# Reading a nanobody interface with an ATP-grasp protein

The starting design is a 126-residue nanobody with no reliably predicted way of sitting on its target, an ATP-grasp domain-containing protein from Flavobacteriales. Every structure here, and every verdict on whether a swap helps, harms or preserves binding, is computed rather than measured.

Target sequence: MKNIIALSPMYTEDSNNLKKASLNSPYELSRFNAKWNVPEEFRADLIAVYGEDIYAEIVAEQCNLILTKPDNNWLSKISEEFTKRKISYGQLKDFLHEENIFIKCSDFKNFKAGVFNKVTNIKGFDTLDLENTVFTSEVVEWELEVRCFVLNNEIKTYSSYWRNNAFDTNPLSETEEKDLFEFFNNFMKNYSETLPKAIVLDFGIIKEKGWALIEANPAWCSGLYDCDAEKALEVVVQSCIKN

Starting nanobody: QVQLVESGGGLVQPGGSLRLSCAASGFDLDEEEFIFMGWFRQAPGQGLEAVAAILIQSGSTYYADSVKGRFTISRDNSKNTLYLQMNSLRAEDTAVYYCAAEVLDDDDEDDSLTYWGQGTLVTVSS

Here is the predicted structure of the unmutated complex.
């Protein structure tokens, strides 16, 4: 009997690509007829999930999965040597005086990350819980952004997703790839023990500052861009732990 | 922009019924990026528990095992309102009930935003 991976009933391009890739794998990917309730007869064999945060948590509860992810404040613990920008972590109320600052949610994503001239310019600010935690940083310009699916301290597959102020999945040059892997190896030498074995790491080039860490994301909810779906699938599976 | 407002909580005896409402504003329920709406609850000193949800595109429903057969989720798209009909209430249903909605980020398909209401208290007690 094959081990089962649950797919969110949202038929995204990424989830469809993972389902196609599973045909060459020991796994069975199922959307359970577009239902969030996993039938009891399948729960013992269900070992991983791919989909949106809330969907994944509901399936994990039904099936006794642990969804591995970085600590909520992980990004603020990373040396400026690797982030190339000052990053702060705290409650939204702690940053109300700031101007021209980048802000993103650290836990629950209830506003869109971005650059704000004033913190009160966040859309829906009057409805936000000011005690929610956020990351803030100085404003930087990203020339290139690359997503890496990582397992056991190795990049298994990667894809660019941003270049020249636009979405772009064109391949890296040989020099860019060499520099990415060198930066990755140096980063992991310092921080591998702070991360799950299966993780998504985004790296990029900040204008006039060079390669930098952007963020870490759980693999079970991360988009693929132009990554190899067969390699990404195994990282997704390994990001979930059956109890 | 997006706002969820719960109502309908209160004190009720065991075996009684309540109907919770969640009025949504600031988004269109037929948007392509809209994923689900649902109800979550938190009893004192406990973590958040998913109670019931509707997947918007398919209309499929989810219920926690603890509430199946007693609770019914529904929506009225003409009023942008989600309902939770709670029947045969028990003391263990006492909690703050939150409405939530999840929408895909239109700039990043692997990202989503979750909006939460302020919560409404349900107390089941003699």
């Amino acid at each position: 009997m094959k081990n089962i991976i649950a797919l969110s009933p949202m038929y995204t391009e990424d989830s469809n690509n993972l389902k196609k890739a599973s045909l060459n794998s020991p796994y069975e990917l199922s959307r359970f007829n577009a239902k969030w309730n996993v039938p009891e007869e399948f729960r013992a064999d269900l070992i991983a999930v791919y989909g949106e945060d809330i969907y994944a948590e509901i399936v994990a509860e039904q099936c006794n999965l642990i969804l591995t992810k970085p600590d909520n404040n992980w990004l603020s613990k990373i040396s400026e040597e690797f982030t190339k920008r000052k990053i702060s972590y705290g409650q939204l109320k702690d940053f109300l005086h700031e101007e021209n600052i980048f802000i993103k949610c650290s836990d629950f994503k209830n506003f869109k990350a971005g650059v704000f001239n004033k913190v009160t310019n966040i859309k829906g600010f009057d409805t936000l819980d000011l005690e929610n935690t956020v990351f803030t940083s100085e404003v930087v310009e990203w020339e290139l952004e690359v997503r890496c699916f990582v397992l056991n301290n190795e990049i298994k597959t990667y894809s660019s997703y941003w270049r020249n102020n636009a979405f772009d999945t064109n391949p890296l040059s040989e020099t860019e790839e060499k520099d990415l892997f060198e930066f990755f190896n140096n980063f992991m030498k310092n921080y591998s023990e702070t991360l799950p074995k299966a993780i998504v790491l985004d790296f990029g080039i900040i204008k006039e500052k060079g390669w930098a860490l952007i963020e870490a994301n759980p693999a079970w909810c991360s988009g693929l861009y132009d990554c190899d779906a067969e390699k990404a699938l195994e990282v997704v599976v390994q990001s979930c732990i059956k109890n | 922009q997006v706002q969820l407002v719960e109502s309908g909580g209160g004190l009720v005896q065991p075996g009684g019924s309540l109907r919770l409402s969640c009025a949504a504003s600031g988004f269109d329920l037929d948007e392509e990026e809209f994923i689900f709406m649902g109800w979550f609850r938190q009893a004192p000193g406990q973590g958040l528990e998913a109670v019931a949800a509707i997947l918007i595109q398919s209309g499929s429903t989810y219920y926690a095992d603890s509430v199946k057969g007693r609770f019914t989720i529904s929506r009225d798209n003409s009023k942008n309102t989600l309902y939770l009909q709670m029947n045969s209430l028990r003391a263990e249903d006492t909690a703050v009930y939150y409405c939530a909605a999840e929408v895909l980020d239109d700039d990043d398909e692997d990202d989503s935003l979750t909006y939460w209401g302020q919560g409404t208290l349900v107390t089941v007690s003699s």

Numbering runs sequentially along each chain, without an antibody scheme. Each step alters the baseline, the best nanobody so far.

## CDR1 and the base of CDR3

Step 1 changes isoleucine 35 to tyrosine, phenylalanine 36 to isoleucine, serine 112 to alanine and threonine 114 to serine. The result is superior by the score and becomes the baseline. A credible pose appears, with CDR1 on nonpolar surface: Tyr35 rests against target Met10, and Ile36 against target Trp36, Ile54 and Tyr55. In CDR3, Ala112 and Ser114 only graze the target. Hydrophobic burial plausibly helps, but no single swap can take the credit.

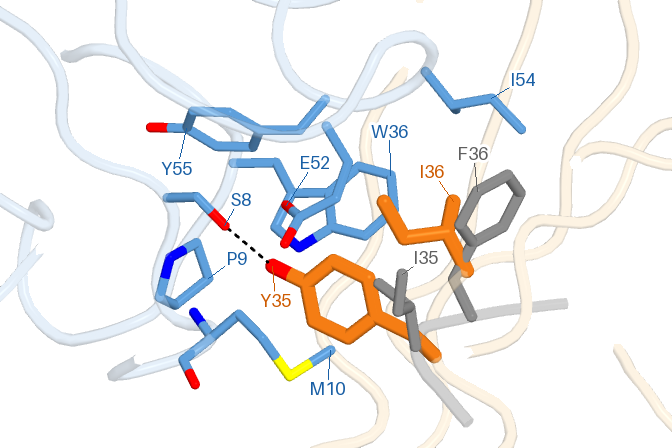
Phenylalanine 36 to isoleucine and isoleucine 35 to tyrosine near target Met10, Trp36, Ile54 and Tyr55, with old side chains gray, new ones orange and target residues blue. Here and below, any dashes link polar atoms that lie close in one sampled model; the description keeps to bonds found in a majority of the models.

Step 2, glutamate 102 to alanine in CDR3, is far superior and is carried forward. The glutamate hydrogen bonds to the backbone of target Asp53 and Ile54, but also lies against target Glu52. Alanine gives up those bonds and still touches Glu52, so removing a negative charge from an acidic patch probably outweighs their loss. Further along the loop, Ala112 gains a backbone bond with target Asp53, and Leu113 gains one to target Lys109.

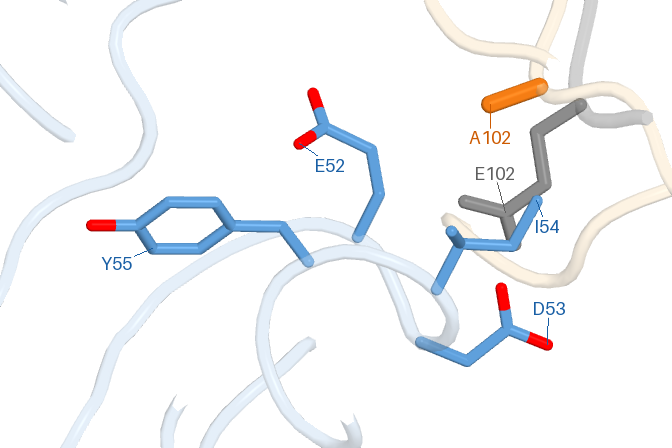
Glutamate 102 to alanine beside target Glu52, Asp53 and Ile54.

## CDR2 and the far end of CDR3

Step 3 combines serine 60 to tryptophan, glutamate 109 to aspartate, aspartate 110 to leucine and serine 114 to lysine. By the score it is far inferior, and the baseline stays. In the baseline, Ser60 of CDR2 hydrogen bonds with target Trp36 and Ser114 with target Asp53, while the two acids hardly reach the target. Large replacements may not fit where the serines sit, but the variant has no dependable pose to confirm this.

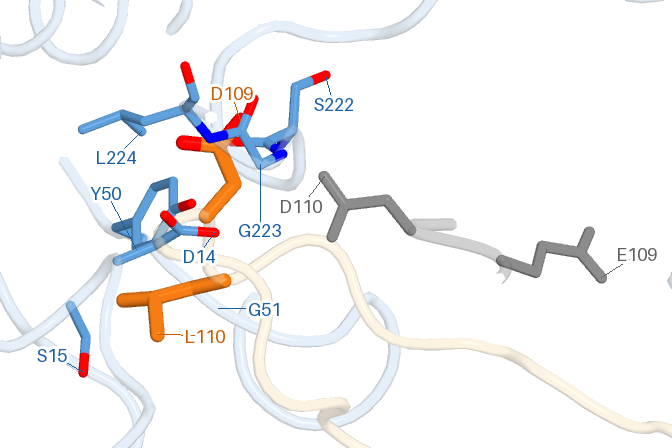
Aspartate 110 to leucine and glutamate 109 to aspartate, laid onto the earlier pose near target Asp14, Tyr50 and Gly223.

Step 4 takes serine 58 to aspartate, aspartate 105 to lysine, leucine 113 to valine and serine 114 to glutamate. It proves inferior and is dropped. Asp58 trades a hydrogen bond to target Ala34 for a salt bridge with target Lys35, but reversing the charge at 105 breaks the bridge to target Lys112. Val113 loses leucine's contact with target Asp53, and Glu114 brings a like charge close to that same acid. These costs seem to exceed the gain.

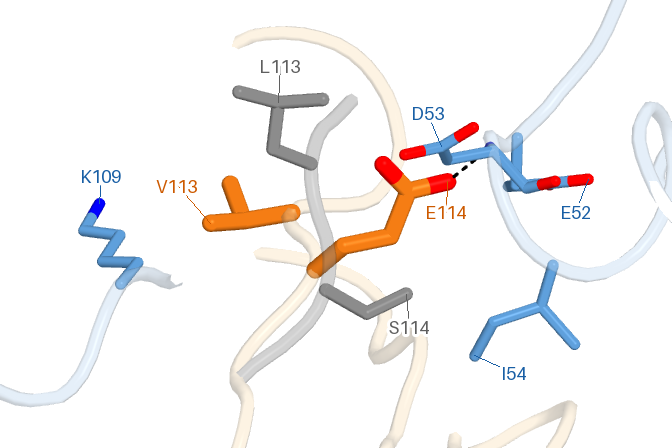
Serine 114 to glutamate and leucine 113 to valine near target Glu52, Asp53 and Lys109.

Step 5 swaps tyrosine 62 to arginine, giving a far inferior design that is set aside. This CDR2 tyrosine lies against target Trp36, Ile58 and Gln62, whereas with arginine no convincing pose remains. A flexible, charged chain is apparently a poor substitute for a ring on this largely nonpolar patch.

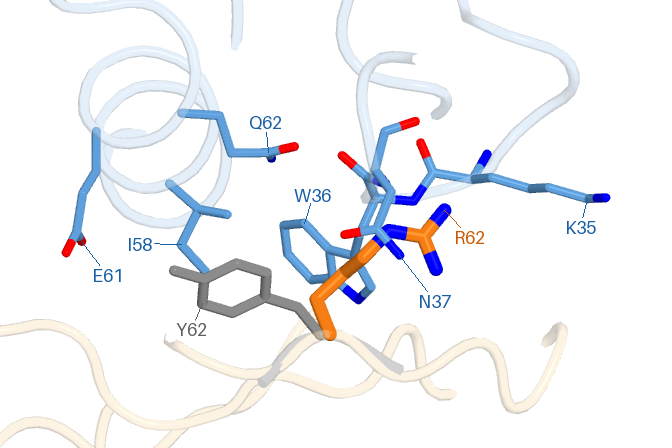
Tyrosine 62 to arginine, laid onto the earlier pose beside target Trp36, Ile58 and Gln62.

Step 6 changes tyrosine 35 to threonine, isoleucine 54 to valine, serine 114 to threonine and tyrosine 115 to histidine. The score rates it far inferior, so none is kept. Thr35 loses the tyrosine's contacts with target Met10 and Glu52, and His115 loses those with target Lys109 and Phe111. Thr114 still bonds to target Asp53, and binder position 54 stays marginal. The pose also shifts, pulling Ala50, Ala100 and Ala102 off their partners. Lost aromatic packing is a plausible cause, though it is not isolated.

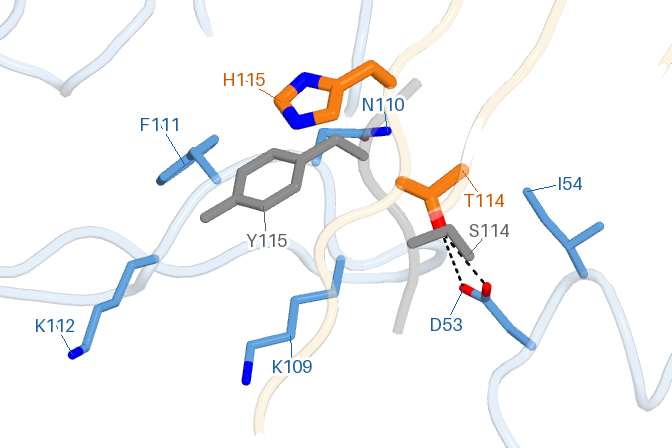
Serine 114 to threonine and tyrosine 115 to histidine near target Asp53, Lys109 and Phe111.

## Around target Trp36 and Met10

Step 7 brings together glutamate 31 to leucine, leucine 55 to serine, valine 103 to glycine and leucine 104 to proline. It scores about level with the baseline, which stands. Positions 31 and 103 make no lasting contact before or after. Ser55 exchanges leucine's packing against target Pro9, Lys35 and Trp36 for a hydrogen bond to that tryptophan, and Pro104 only brushes target Met10, which leucine rests against. A level result can conceal offsetting effects.

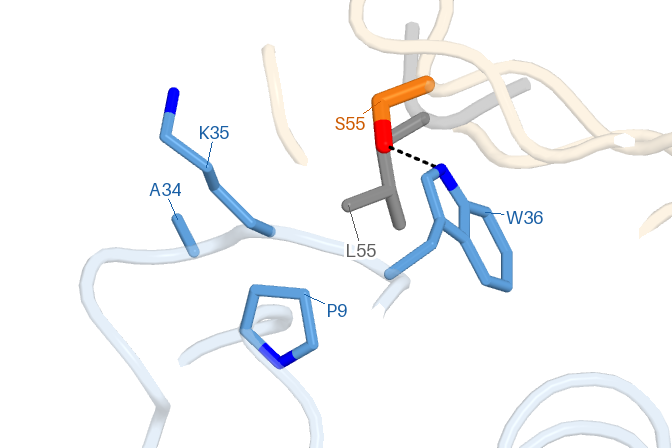
Leucine 55 to serine beside target Pro9, Lys35 and Trp36.

Step 8, leucine 55 to methionine, leaves the score essentially unchanged and is not adopted. Methionine keeps contact with target Pro9 and Trp36, and reaches target Ala34 and Tyr55 in place of Lys35. This CDR2 site seems to accept either hydrophobic chain.

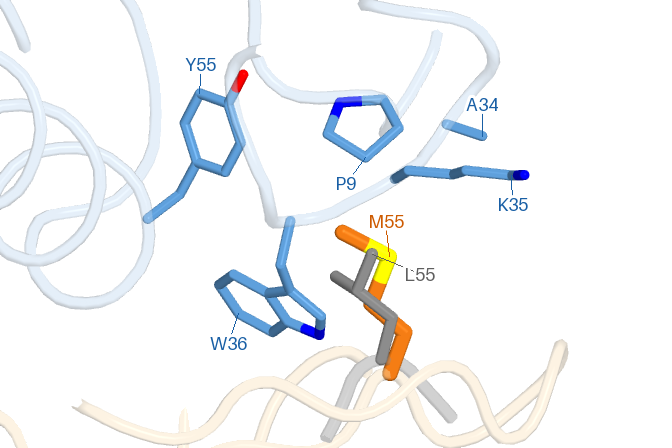
Leucine 55 to methionine among target Pro9, Ala34, Trp36 and Tyr55.

Step 9 shortens isoleucine 36 to valine. This is inferior by the score, and isoleucine stays. Both touch target Trp36, Glu52 and Ile54, so the partners alone do not explain the result. Valine, one carbon smaller, may fill the space less completely.

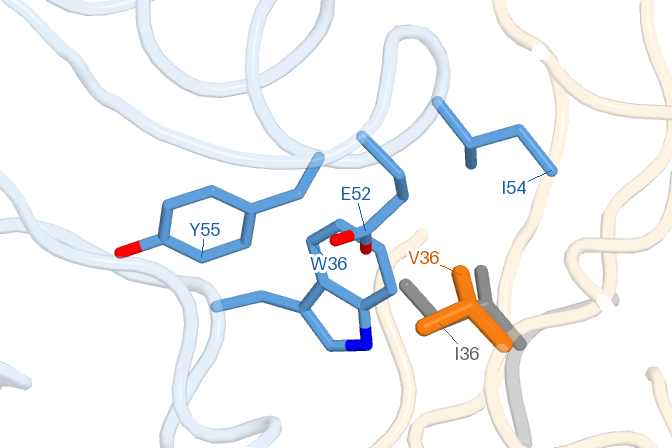
Isoleucine 36 to valine beside target Trp36, Glu52 and Ile54.

Step 10 changes isoleucine 36 to asparagine, isoleucine 54 to leucine, tyrosine 62 to leucine and leucine 104 to tryptophan. Far inferior by the score, it is discarded. The variant cannot be placed reliably. In the baseline, Ile36 and Tyr62 both press on target Trp36, binder Ile54 skims it, and Leu104 meets target Met10. Making position 36 polar while removing the ring at 62 probably undermines that cluster, although the other swaps may contribute.

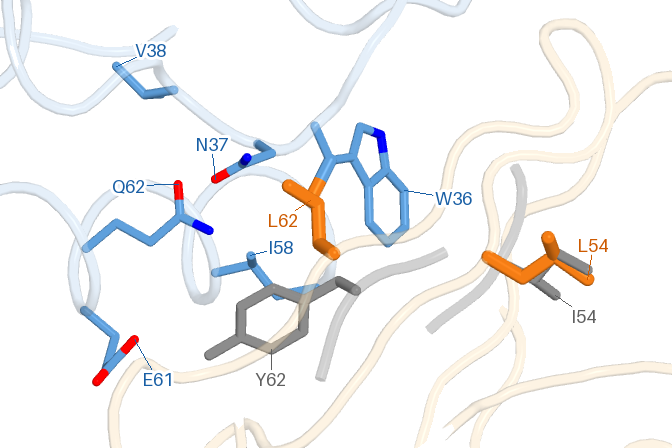
Tyrosine 62 to leucine and isoleucine 54 to leucine near target Trp36, Ile58 and Gln62.

## Along CDR3

Step 11, glutamate 109 to leucine, comes out far inferior and is not retained. The glutamate only grazes target Lys112, whereas leucine nestles against target Tyr50, Gly51, Glu52 and Cys221. However, the pose shifts: Ile36 and Ala100 leave target Ile54, Leu48 leaves target Phe108, and Asp65 approaches the like charge of target Glu40. Local packing appears to come at the expense of the wider interface.

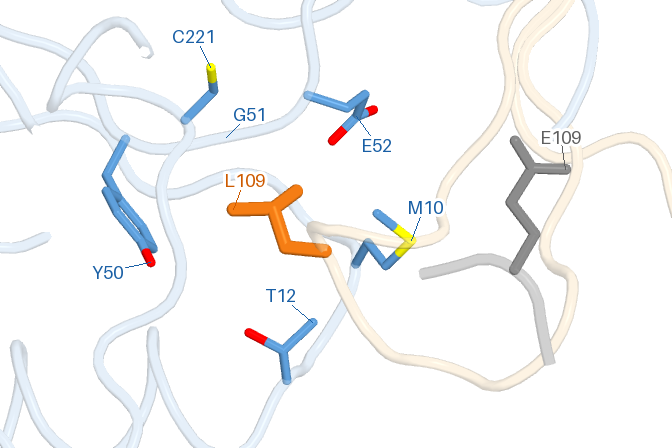
Glutamate 109 to leucine near target Tyr50, Glu52 and Cys221, with the old binder laid onto the new pose.

Step 12 makes one swap, leucine 104 to proline. It is superior by the score and becomes the baseline. Proline keeps leucine's contact with target Met10, while in CDR1 Tyr35 leaves that methionine and Phe34 settles against it and target Tyr11. Proline restricts the backbone and may favor this arrangement. The same swap is part of the level step 7, where its companions may mask or prevent the benefit.

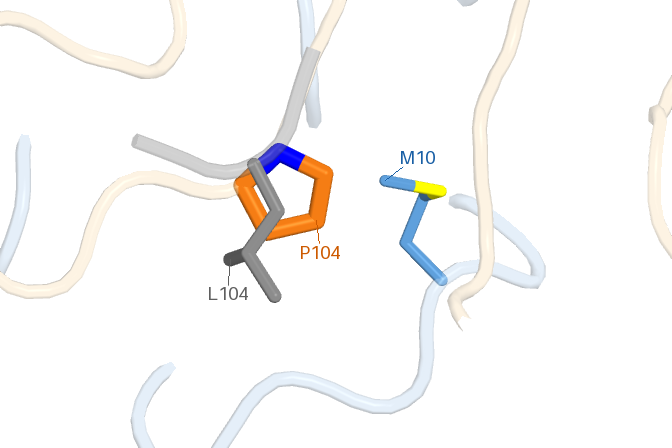
Leucine 104 to proline beside target Met10.

Step 13 takes serine 60 to tyrosine, alanine 112 to arginine, serine 114 to tyrosine and tyrosine 115 to glutamine. The outcome is far inferior, and the baseline holds. No trustworthy pose survives. In the baseline, Ser60 bonds with target Trp36, Ala112 and Ser114 bond with target Asp53, and Tyr115 covers target Lys109 and Phe111. Crowding at the small residues, loss of the ring, or both could be responsible.

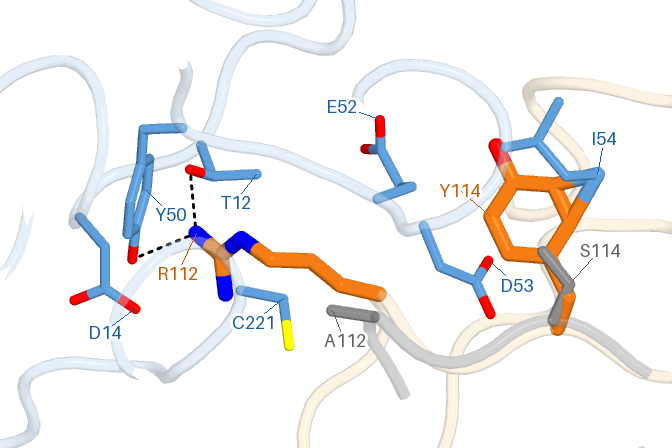
Alanine 112 to arginine and serine 114 to tyrosine near target Glu52, Asp53 and Cys221.

Step 14 swaps serine 114 to glutamine, which the score finds far inferior, so serine remains. Serine hydrogen bonds to target Asp53 through both backbone and side chain. Glutamine lies against target Glu52 and Asp53 but makes neither bond, and a new salt bridge from Asp111 to target Arg147 does not compensate. Polarity alone seems insufficient here, and serine's short reach probably matters.

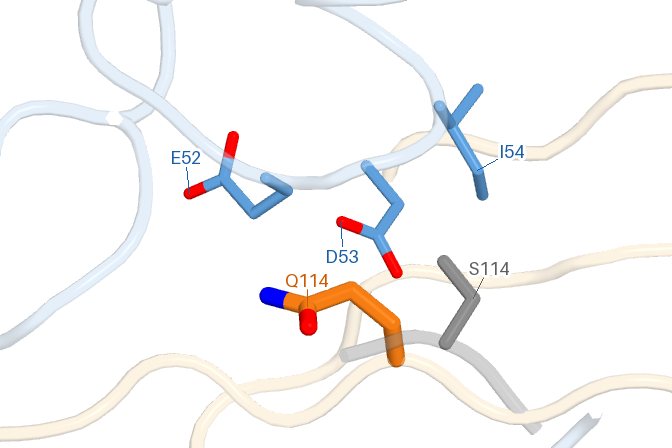
Serine 114 to glutamine beside target Glu52, Asp53 and Ile54.

## The interface as a whole

The best design carries the swaps of steps 1, 2 and 12: Tyr35, Ile36, Ala102, Pro104, Ala112 and Ser114. It is far superior to the start by the score, and its interface is predicted with moderate confidence.

Final nanobody: QVQLVESGGGLVQPGGSLRLSCAASGFDLDEEEFYIMGWFRQAPGQGLEAVAAILIQSGSTYYADSVKGRFTISRDNSKNTLYLQMNSLRAEDTAVYYCAAAVPDDDDEDDALSYWGQGTLVTVSS

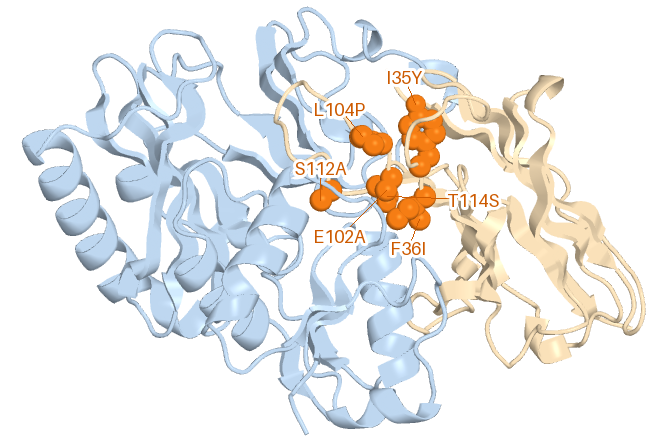
The whole final complex, with the target pale blue, the binder pale orange and side chains that differ from the start as orange spheres.

The predictions favor a binder that covers target Trp36, Ile54 and Ile58 with hydrophobic and aromatic side chains: isoleucine at 36, tyrosine at 62, and leucine or methionine at 55. Beside target Glu52 and Asp53 they favor small, uncharged residues, especially alanine at 102 and a hydrogen-bonding serine at 114. Proline suits position 104, against target Met10.

Binder Tyr115 and the salt bridge from Asp105 look worth keeping, though the evidence comes from combined swaps. The framework also contributes untested contacts, with Leu48, Tyr98 and Trp116 around target Phe108.

The predictions disfavor acids facing the acidic patch, long side chains at 114, a smaller one at 36, arginine at 62, and a leucine at 109 that gains its own contacts while displacing others.